# Reading a Helical Surface: An Antibody Fv Against a DUF7660 Family Protein

How does an antibody grip a surface that is greasy in one spot and charged in the next? The target here is a DUF7660 family protein from Pseudomonadota. Its site joins the loop at the start of the chain (M1 to N5) to helical stretches carrying nonpolar residues (V20, F22, A25, L31, L32), acidic ones (D17, D18, E35) and basic or polar ones (H12, R24, N28). A binder must cover the nonpolar parts without stranding the charges.

All structures and outcomes below are computed, not measured in a laboratory.

Target sequence: MNKVNFEESIKHIESRDDFVGFVRALKNDLLLDPESWENPTLEEFLEALSSWTEDMDGYYKNNNLPMPTDIPWSRFAEILLASKYYE

The binder is an antibody Fv with two chains, VH and VL. Residues are numbered sequentially along each chain.

Starting design: VH: QVQLQHSGGGLEQPGGSLRISCAASGFSSSGSLFSWVRQAPGKGLQWVSTINGGGVSTHYADSVRGRFTVSRDTSKNMVYLQMNSLRVEDTALYYCVKETTDGDFWGQGTLVTVSS VL: DIQMTQSPATLSVSPGETVTLSCRASQSIFPLNAWYRHKAGQAPMILVSGGSNLASGAPARFSGSGYGTEFTLTITSLQSEDFAVYYCLQYNSDSDTFGQGTKVEVK

Modelled complex:
Amino acid sequence: MNKVNFEESIKHIESRDDFVGFVRALKNDLLLDPESWENPTLEEFLEALSSWTEDMDGYYKNNNLPMPTDIPWSRFAEILLASKYYE
Amino acid sequence: QVQLQHSGGGLEQPGGSLRISCAASGFSSSGSLFSWVRQAPGKGLQWVSTINGGGVSTHYADSVRGRFTVSRDTSKNMVYLQMNSLRVEDTALYYCVKETTDGDFWGQGTLVTVSS
Amino acid sequence: DIQMTQSPATLSVSPGETVTLSCRASQSIFPLNAWYRHKAGQAPMILVSGGSNLASGAPARFSGSGYGTEFTLTITSLQSEDFAVYYCLQYNSDSDTFGQGTKVEVK
């Protein structure tokens, strides 16, 4: 019940159940390691979520990745993880 | 160093009640989840209950829900397990566990025996 | 509750060998799996969490892997302190569940 490698975990998300597990892990990370979160309050997190989702095209372009046309469970998890950090 | 000191424990009859406790000291990290895990004689580990740092969120194994209550006194860094309506199958060594970003910390456990 | 099934129940090996322990969950628990070593007379020790993250203080000879319902713990070059019982854990739900354990004993 400790550390999760979120970036590696996202690569393996295929199902709804995988996504639920990821979100629970993210919640536990906030509870156990709040100092690593740039956006630890609900208000900060939701602002980051909306701002990242608006700006995310730049991320894919800068990493030479195709622009997404859908939201598989792994993409949703990526948006949530970005919201932990995005300022 | 995090240290977990158990107290309470002992012998009780089926249907009885017992309170066990765990004192935590040596906090050098964030995180404040506490769990109770037990091991019955000759059996494996079984999770019993978890309480978060604020004492608001509690979770229980199905086998103890409605009979056991986990609580904490944050001013004294104490975690308690109130065990009511005890059954013979509750006989076990009970560990308290503090979960931190540096890892899990386990006490040495306290023995609870439930027999006629 | 999510069931965790470990195999084998017992493993007889010599010091210095490499072993792999298995754990299967009754439903997906990714990534919320952990592994513990429990020596008699001592408190359990976490080895791996989050499926593959080596716990702080765990020896580097331990590694975890797995996805969905299938998880493994690998121990390279077994040491004397590694002859113990090993438990896998899921913490993907409101209730945590340990497997029944795998005993690793000297051959």

Each trial makes one or more replacements in the running best. Try guessing before reading on.

## VH G31S/T101S

G31 sits in CDR-H1 and T101 in CDR-H3. Serine gives position 31 a small polar side chain, and takes a methyl group from position 101. What changes?

Prediction: very little. The pair is computed to be about as favorable as the starting design, which remains the running best. G31 only grazes target L31 and L32, while S31 sits against P34. T101 rests on L32 and D33; S101 keeps only D33. One plausible reading is that the small contact gained offsets the small one lost.

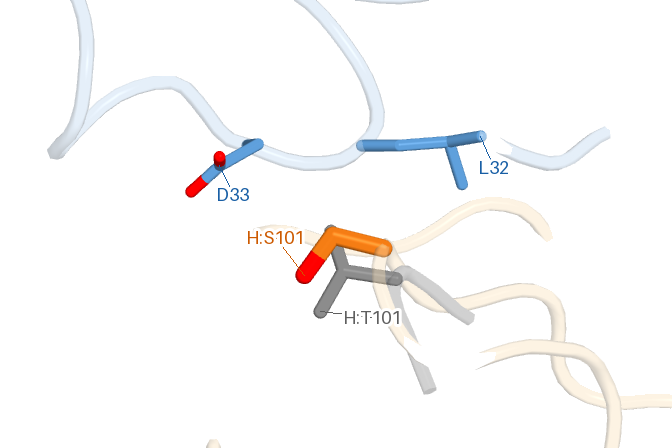
VH T101S beside target L32 and D33, with the old side chain gray, the new one orange and the target's residues blue. In every panel, a dashed line is a polar contact in that particular model; the discussion ignores those that don't recur across predictions.

## VH S32W/VL P31N

In CDR-H1, a large aromatic replaces a small serine. In CDR-L1, polar asparagine replaces proline. Does the interface accept both?

Prediction: the double replacement is less likely to bind, by the model, and the running best is kept. Before, S32 lightly touches target L32, and VL P31 lies against G21. Afterwards neither new side chain has a reliable placement. Asparagine may suit a nonpolar contact poorly, but the two effects cannot be separated here.

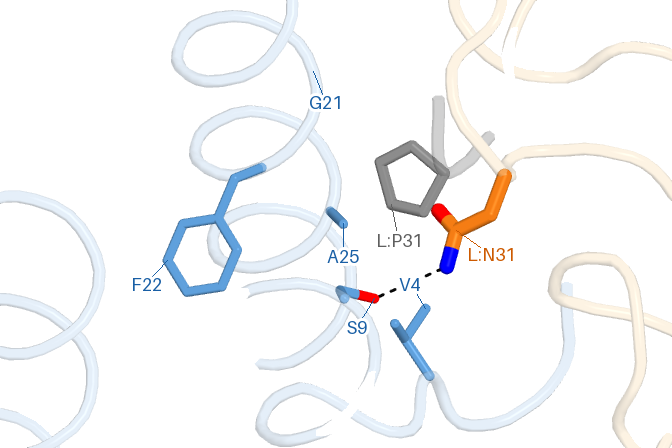
VL P31N beside target V4, S9, G21, F22 and A25.

## VH T100S/VL F30L

T100, in CDR-H3, loses a methyl group. F30, in CDR-L1, stays nonpolar but gives up its aromatic ring. Is leucine close enough?

Prediction: this pair is predicted to destabilize the complex relative to the running best, so it is dropped. F30 covers target S9, H12 and D18, whereas L30 is not placed with confidence. T100 makes only slight contact with N2 and L32, and S100 is not placed reliably either. Losing the ring is a reasonable suspect, though this trial alone cannot prove it.

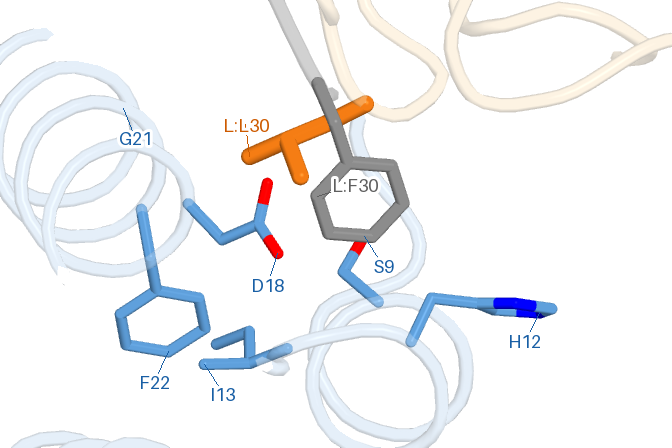
VL F30L beside target S9, H12, I13, D18, G21 and F22.

## VH S30N

S30 is in CDR-H1. Asparagine is also polar and uncharged, but larger. Does the swap matter?

Prediction: hardly at all; the variant is computed to be level with the running best, which does not change. S30 hydrogen-bonds to target E35, and no dependable pose shows N30 doing the same. With the score for the complex holding steady, that bond may contribute little.

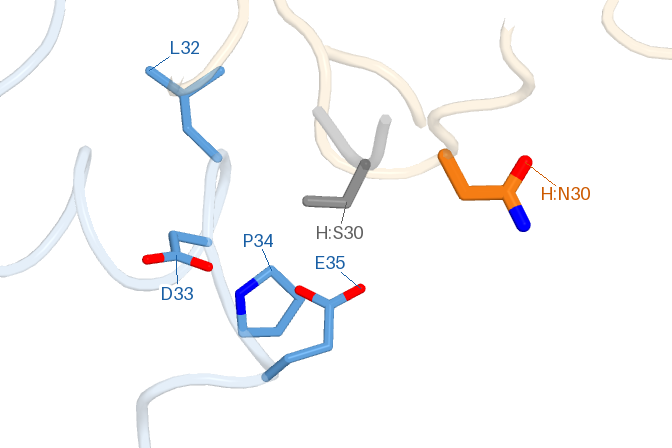
VH S30N, laid onto the earlier design's pose, beside target L32, D33, P34 and E35.

## VL N53Q

N53 lies in CDR-L2. Glutamine keeps the amide group and lengthens the side chain. Better reach, or a lost fit?

Prediction: neither shows. The replacement is about as likely to bind as the running best, by the model, and is not carried forward. The N53 side chain hydrogen-bonds to the backbone of target K3; Q53 only skims K3 and N5. Elsewhere, the side chain of VH E99 gains a hydrogen bond to the backbone of M1, which may compensate.

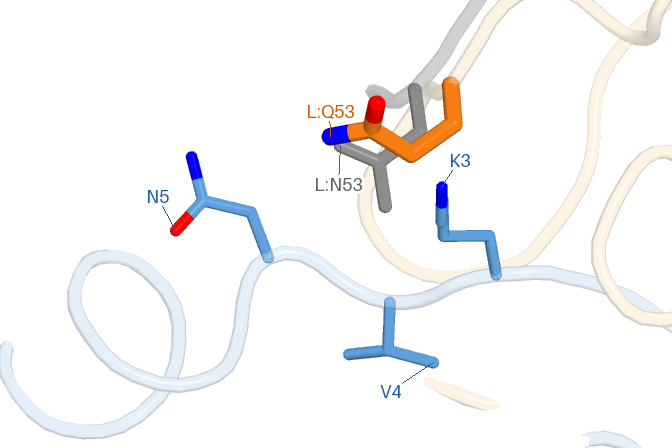
VL N53Q beside target K3, V4 and N5.

## VL G50K/S93T

G50, in CDR-L2, has no side chain, and lysine adds a long, positively charged one. In CDR-L3, S93T adds a methyl group. Is there room for both?

Prediction: the pair is computed to be unfavorable, and the running best stands. G50 lies lightly against target K3 and V4, and S93 near R24. Neither replacement has a trustworthy pose. A likely contributor is charge: K50 would bring a positive group towards the positive K3. The share owed to S93T is unknown.

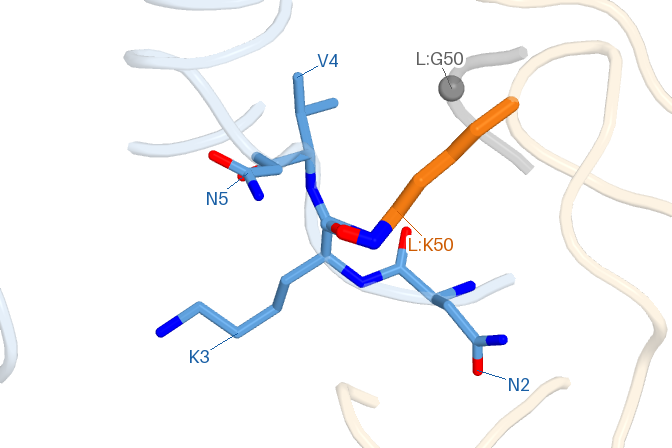
VL G50K beside target N2, K3, V4 and N5.

## VL F30A/N53I

F30 is cut back to a methyl group, while N53 trades its amide for a branched nonpolar chain. Can the second make up for the first?

Prediction: no. The combination is less likely to bind than the running best, by the model, and goes no further. The F30 contacts with target S9, H12 and D18, and the N53 side-chain bond to the K3 backbone, have no confident successors. Alanine offers far less surface than phenylalanine, which may explain part of the loss; I53 cannot be judged separately.

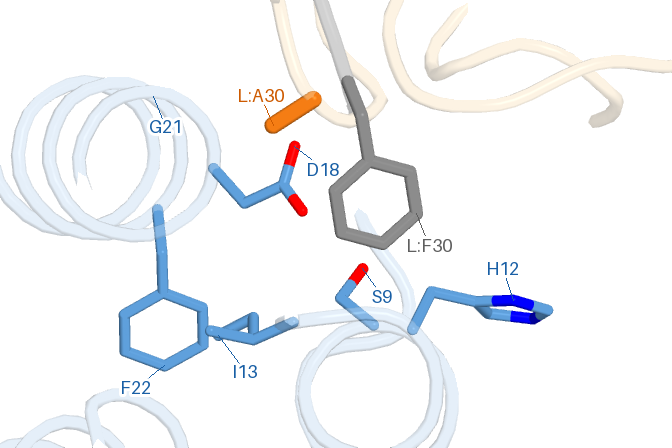
VL F30A beside target S9, H12, I13, D18, G21 and F22.

## VL S49T/D96A

S49 is a framework residue beside CDR-L2; threonine keeps its hydroxyl and adds a methyl. D96, in CDR-L3, loses its charge. Which way does this go?

Prediction: nowhere much. The double variant is computed to be on a par with the running best, which continues unchanged. The S49 side chain hydrogen-bonds to the backbone of target K3, while T49 only brushes K3. D96 has a faint contact with M1, and A96 has none that lasts. The contacts look weaker, yet the outcome holds, and they do not explain why.

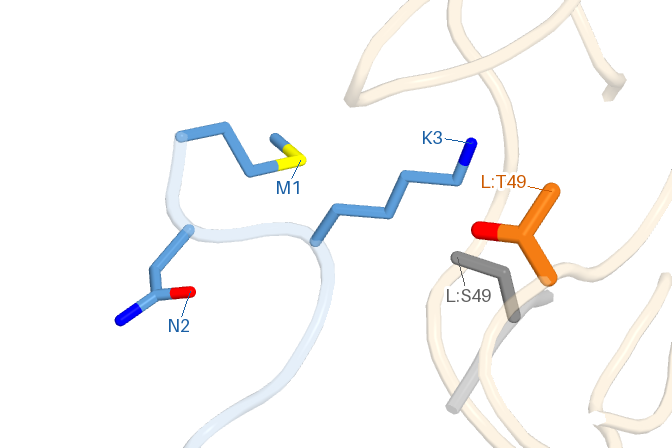
VL S49T beside target M1, N2 and K3.

## VL F30N

Here position 30 changes alone, from a large aromatic to a smaller polar amide. Could a polar side chain work among mixed neighbors?

Prediction: the replacement is predicted to destabilize the complex, and the running best holds. The F30 packing against target S9, H12 and D18 gives way to a side chain with no settled pose. With nothing else altered, the loss belongs to this position. The likely reason is that asparagine lacks the aromatic surface of phenylalanine.

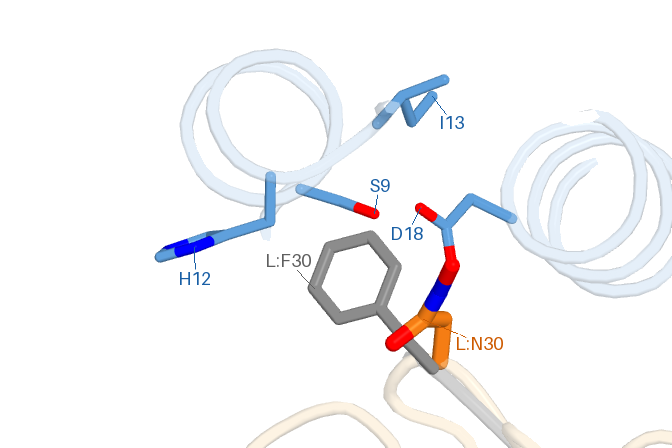
VL F30N beside target S9, H12, I13 and D18.

## VH D104G

D104 is near the end of CDR-H3. Glycine removes both its side chain and its negative charge. Is the charge needed?

Prediction: apparently not. The variant is computed to be neither more nor less favorable than the running best, which is retained. D104 only grazes target N2, and G104 has no lasting contact. Nearby, T101 loses its packing on D33 but gains a backbone-to-backbone hydrogen bond with K3, a trade that may leave the balance level.

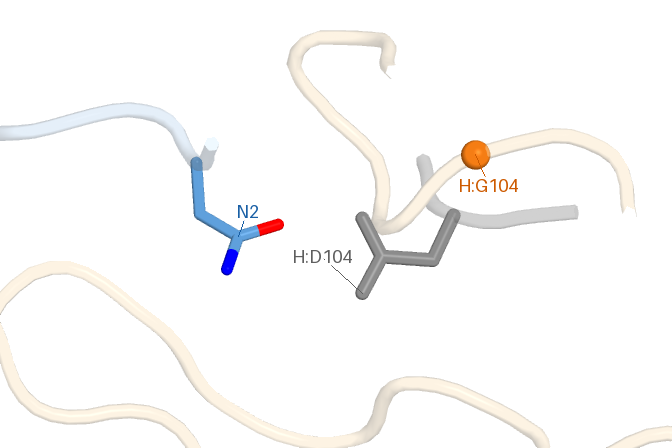
VH D104G beside target N2.

## VL N92Y

N92 is in CDR-L3. Tyrosine brings a large aromatic ring with a hydroxyl at its tip. Useful, or too bulky?

Prediction: useful. The replacement is more likely to bind, by the model, and becomes the running best. The backbone hydrogen bond from position 92 to target R24 survives. The Y92 side chain adds a hydrogen bond to the backbone of D17 and packs on G21. F30 also gains I13, G21 and F22, while P31 loses G21 and L32 loses A25. Tyrosine's mix of ring and hydroxyl plausibly suits this mixed surface.

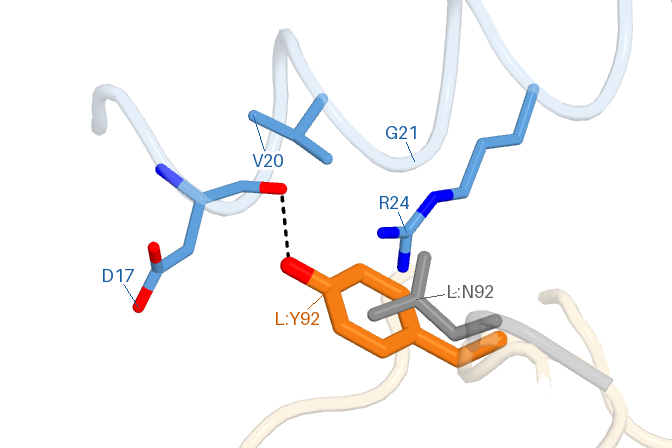
VL N92Y beside target D17, V20, G21 and R24.

## VH T101P/D104Q

Both replacements are in CDR-H3. Proline stiffens position 101 and removes a hydroxyl; glutamine makes position 104 neutral but still polar. Does the loop tolerate this?

Prediction: it does better than that. The pair is predicted to stabilize the complex and is carried forward as the running best. Locally little moves: P101 packs on target L32 and D33 as T101 did, and Q104 lightly touches M1 and N2. In VL, F30 regains H12 but loses I13, G21 and F22, while P31 packs on V4 and G21. These contacts do not clearly explain the gain, and neither replacement can claim it alone.

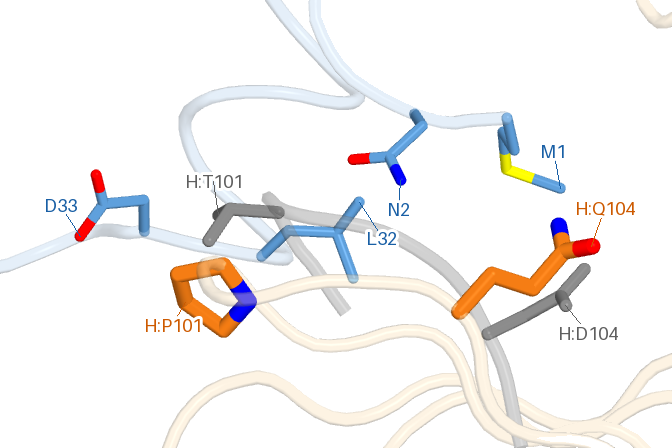
VH T101P/D104Q beside target M1, N2, L32 and D33.

## VL P31V

Position 31 of CDR-L1 returns, this time exchanging one nonpolar side chain for another. Does valine differ from proline?

Prediction: yes, the single replacement is computed to be favorable, and it joins the running best. P31 packs on target V4 and G21; V31 packs on H12 instead. F30 regains I13 and G21, and the backbone of VH P101 gains a hydrogen bond to K3. There are costs: L32 loses A25, Y67 its hydrogen bond to H12, and Y92 its packing on R24. Keeping a nonpolar side chain here may help, though the contacts alone do not settle it.

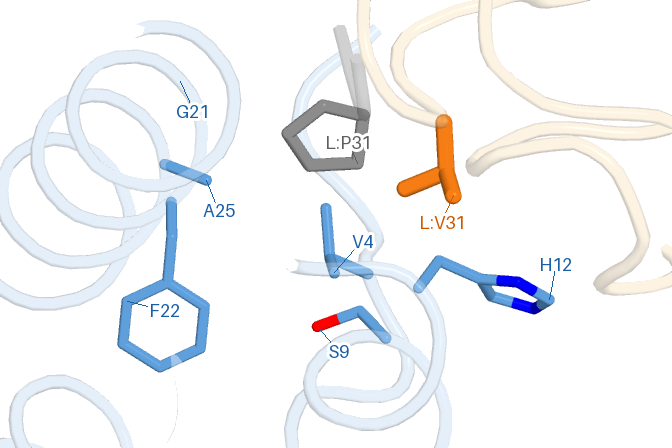
VL P31V beside target V4, S9, H12, G21, F22 and A25.

## VH T100S

This replacement appeared earlier beside VL F30L. Now it stands alone, in a changed background. What does it do by itself?

Prediction: next to nothing. The variant is as likely to bind as the running best, by the model, and is set aside. T100 touches target L32 lightly; S100 touches K3 and L32 just as lightly. A side chain with so little contact probably has little to lose. This makes F30L the likelier source of the earlier loss, though the backgrounds differ.

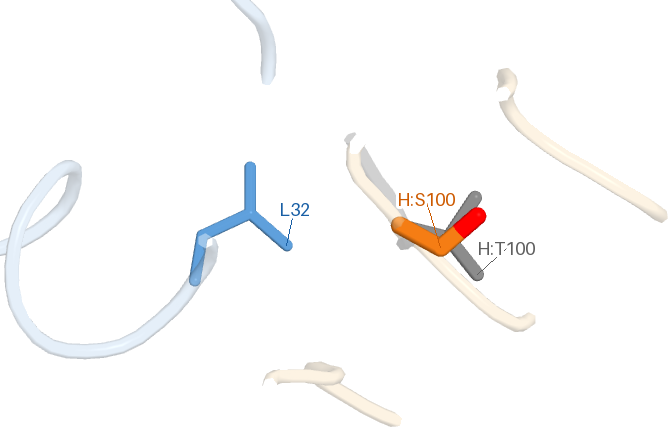
VH T100S beside target L32.

## VH P101A/G103I

In CDR-H3, alanine trims proline, and isoleucine gives G103 a large nonpolar side chain. Does extra bulk pay?

Prediction: no clear change. The pair is computed to match the running best, which stays in place. P101 packs on target L32 and D33 and has a backbone hydrogen bond to K3; A101 keeps only D33. Position 103 has no lasting target contact before or after. The VH E99 side chain gains a hydrogen bond to the backbone of N2, which may balance the losses.

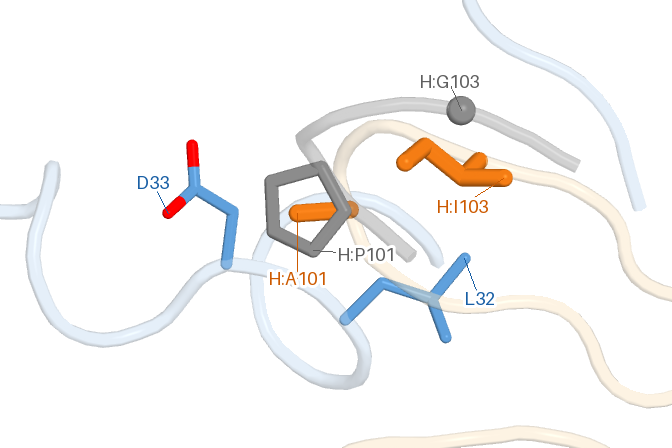
VH P101A beside target L32 and D33, from the trial of P101A/G103I.

## VH P101A/VL N53V

P101A returns with a different partner: in CDR-L2, N53 gives up its polar amide for a compact nonpolar side chain. Does the new pairing matter?

Prediction: the combination is more likely to bind, by the model, and replaces the running best. A101 keeps the backbone hydrogen bond to target K3 and the packing on D33, but loses L32. N53 had only light contact with K3, V4 and N5, whereas V53 packs on K3 and V4. G50 also gains a backbone-to-backbone hydrogen bond with K3. Nonpolar contact with V4 is a plausible benefit, but N53V is never tested alone.

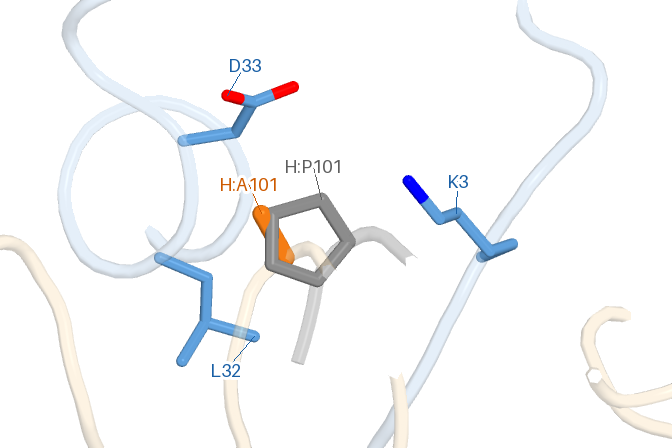
VH P101A beside target K3, L32 and D33, from the trial of P101A/N53V.

## The overall best design

The last running best is the overall best. It carries VH T101A/D104Q and VL P31V/N53V/N92Y relative to the start, and is computed to be far more favorable than the starting design. Its interface is modelled with moderate confidence.

Final design: VH: QVQLQHSGGGLEQPGGSLRISCAASGFSSSGSLFSWVRQAPGKGLQWVSTINGGGVSTHYADSVRGRFTVSRDTSKNMVYLQMNSLRVEDTALYYCVKETADGQFWGQGTLVTVSS VL: DIQMTQSPATLSVSPGETVTLSCRASQSIFVLNAWYRHKAGQAPMILVSGGSVLASGAPARFSGSGYGTEFTLTITSLQSEDFAVYYCLQYYSDSDTFGQGTKVEVK

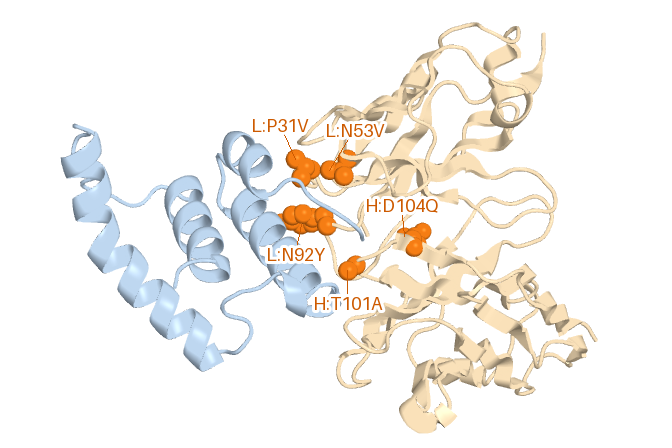
The whole final complex, with the target pale blue, the binder pale orange, and the side chains that differ from the start shown as orange spheres.

## What this target wants from a binder

The predictions favor an aromatic side chain at VL 30. In the final model, F30 packs on target S9, H12, I13, D18, G21 and F22. Asparagine fails there alone; leucine and alanine fail in pairs. Polar or trimmed side chains are best avoided, and a nonpolar one without a ring looks risky.

Tyrosine is favored at VL 92, where it reaches D17 and G21 while the backbone holds R24. At VL 31, valine is favored over proline; asparagine appears only in a losing pair.

Around K3, the model favors close, uncharged contact. VL S49 bonds to the K3 backbone through its side chain, and G50 through its own backbone. Lysine at 50 is best avoided, with the caution that it was tried alongside S93T. At VL 53, valine does well paired with VH P101A, glutamine is neutral, and isoleucine loses only in company with F30A.

VH 101 accepts several small or compact side chains, with alanine in the final design, but no trial isolates its effect. VH 30, 100 and 104 look forgiving: single replacements there change little. Tryptophan at VH 32 is a doubtful choice, seen only in a losing pair. VH L33 and E99 also contact the target in the final model, packing on L32 and on M1, N2 and L32 respectively, but neither was varied, so their preferences remain open.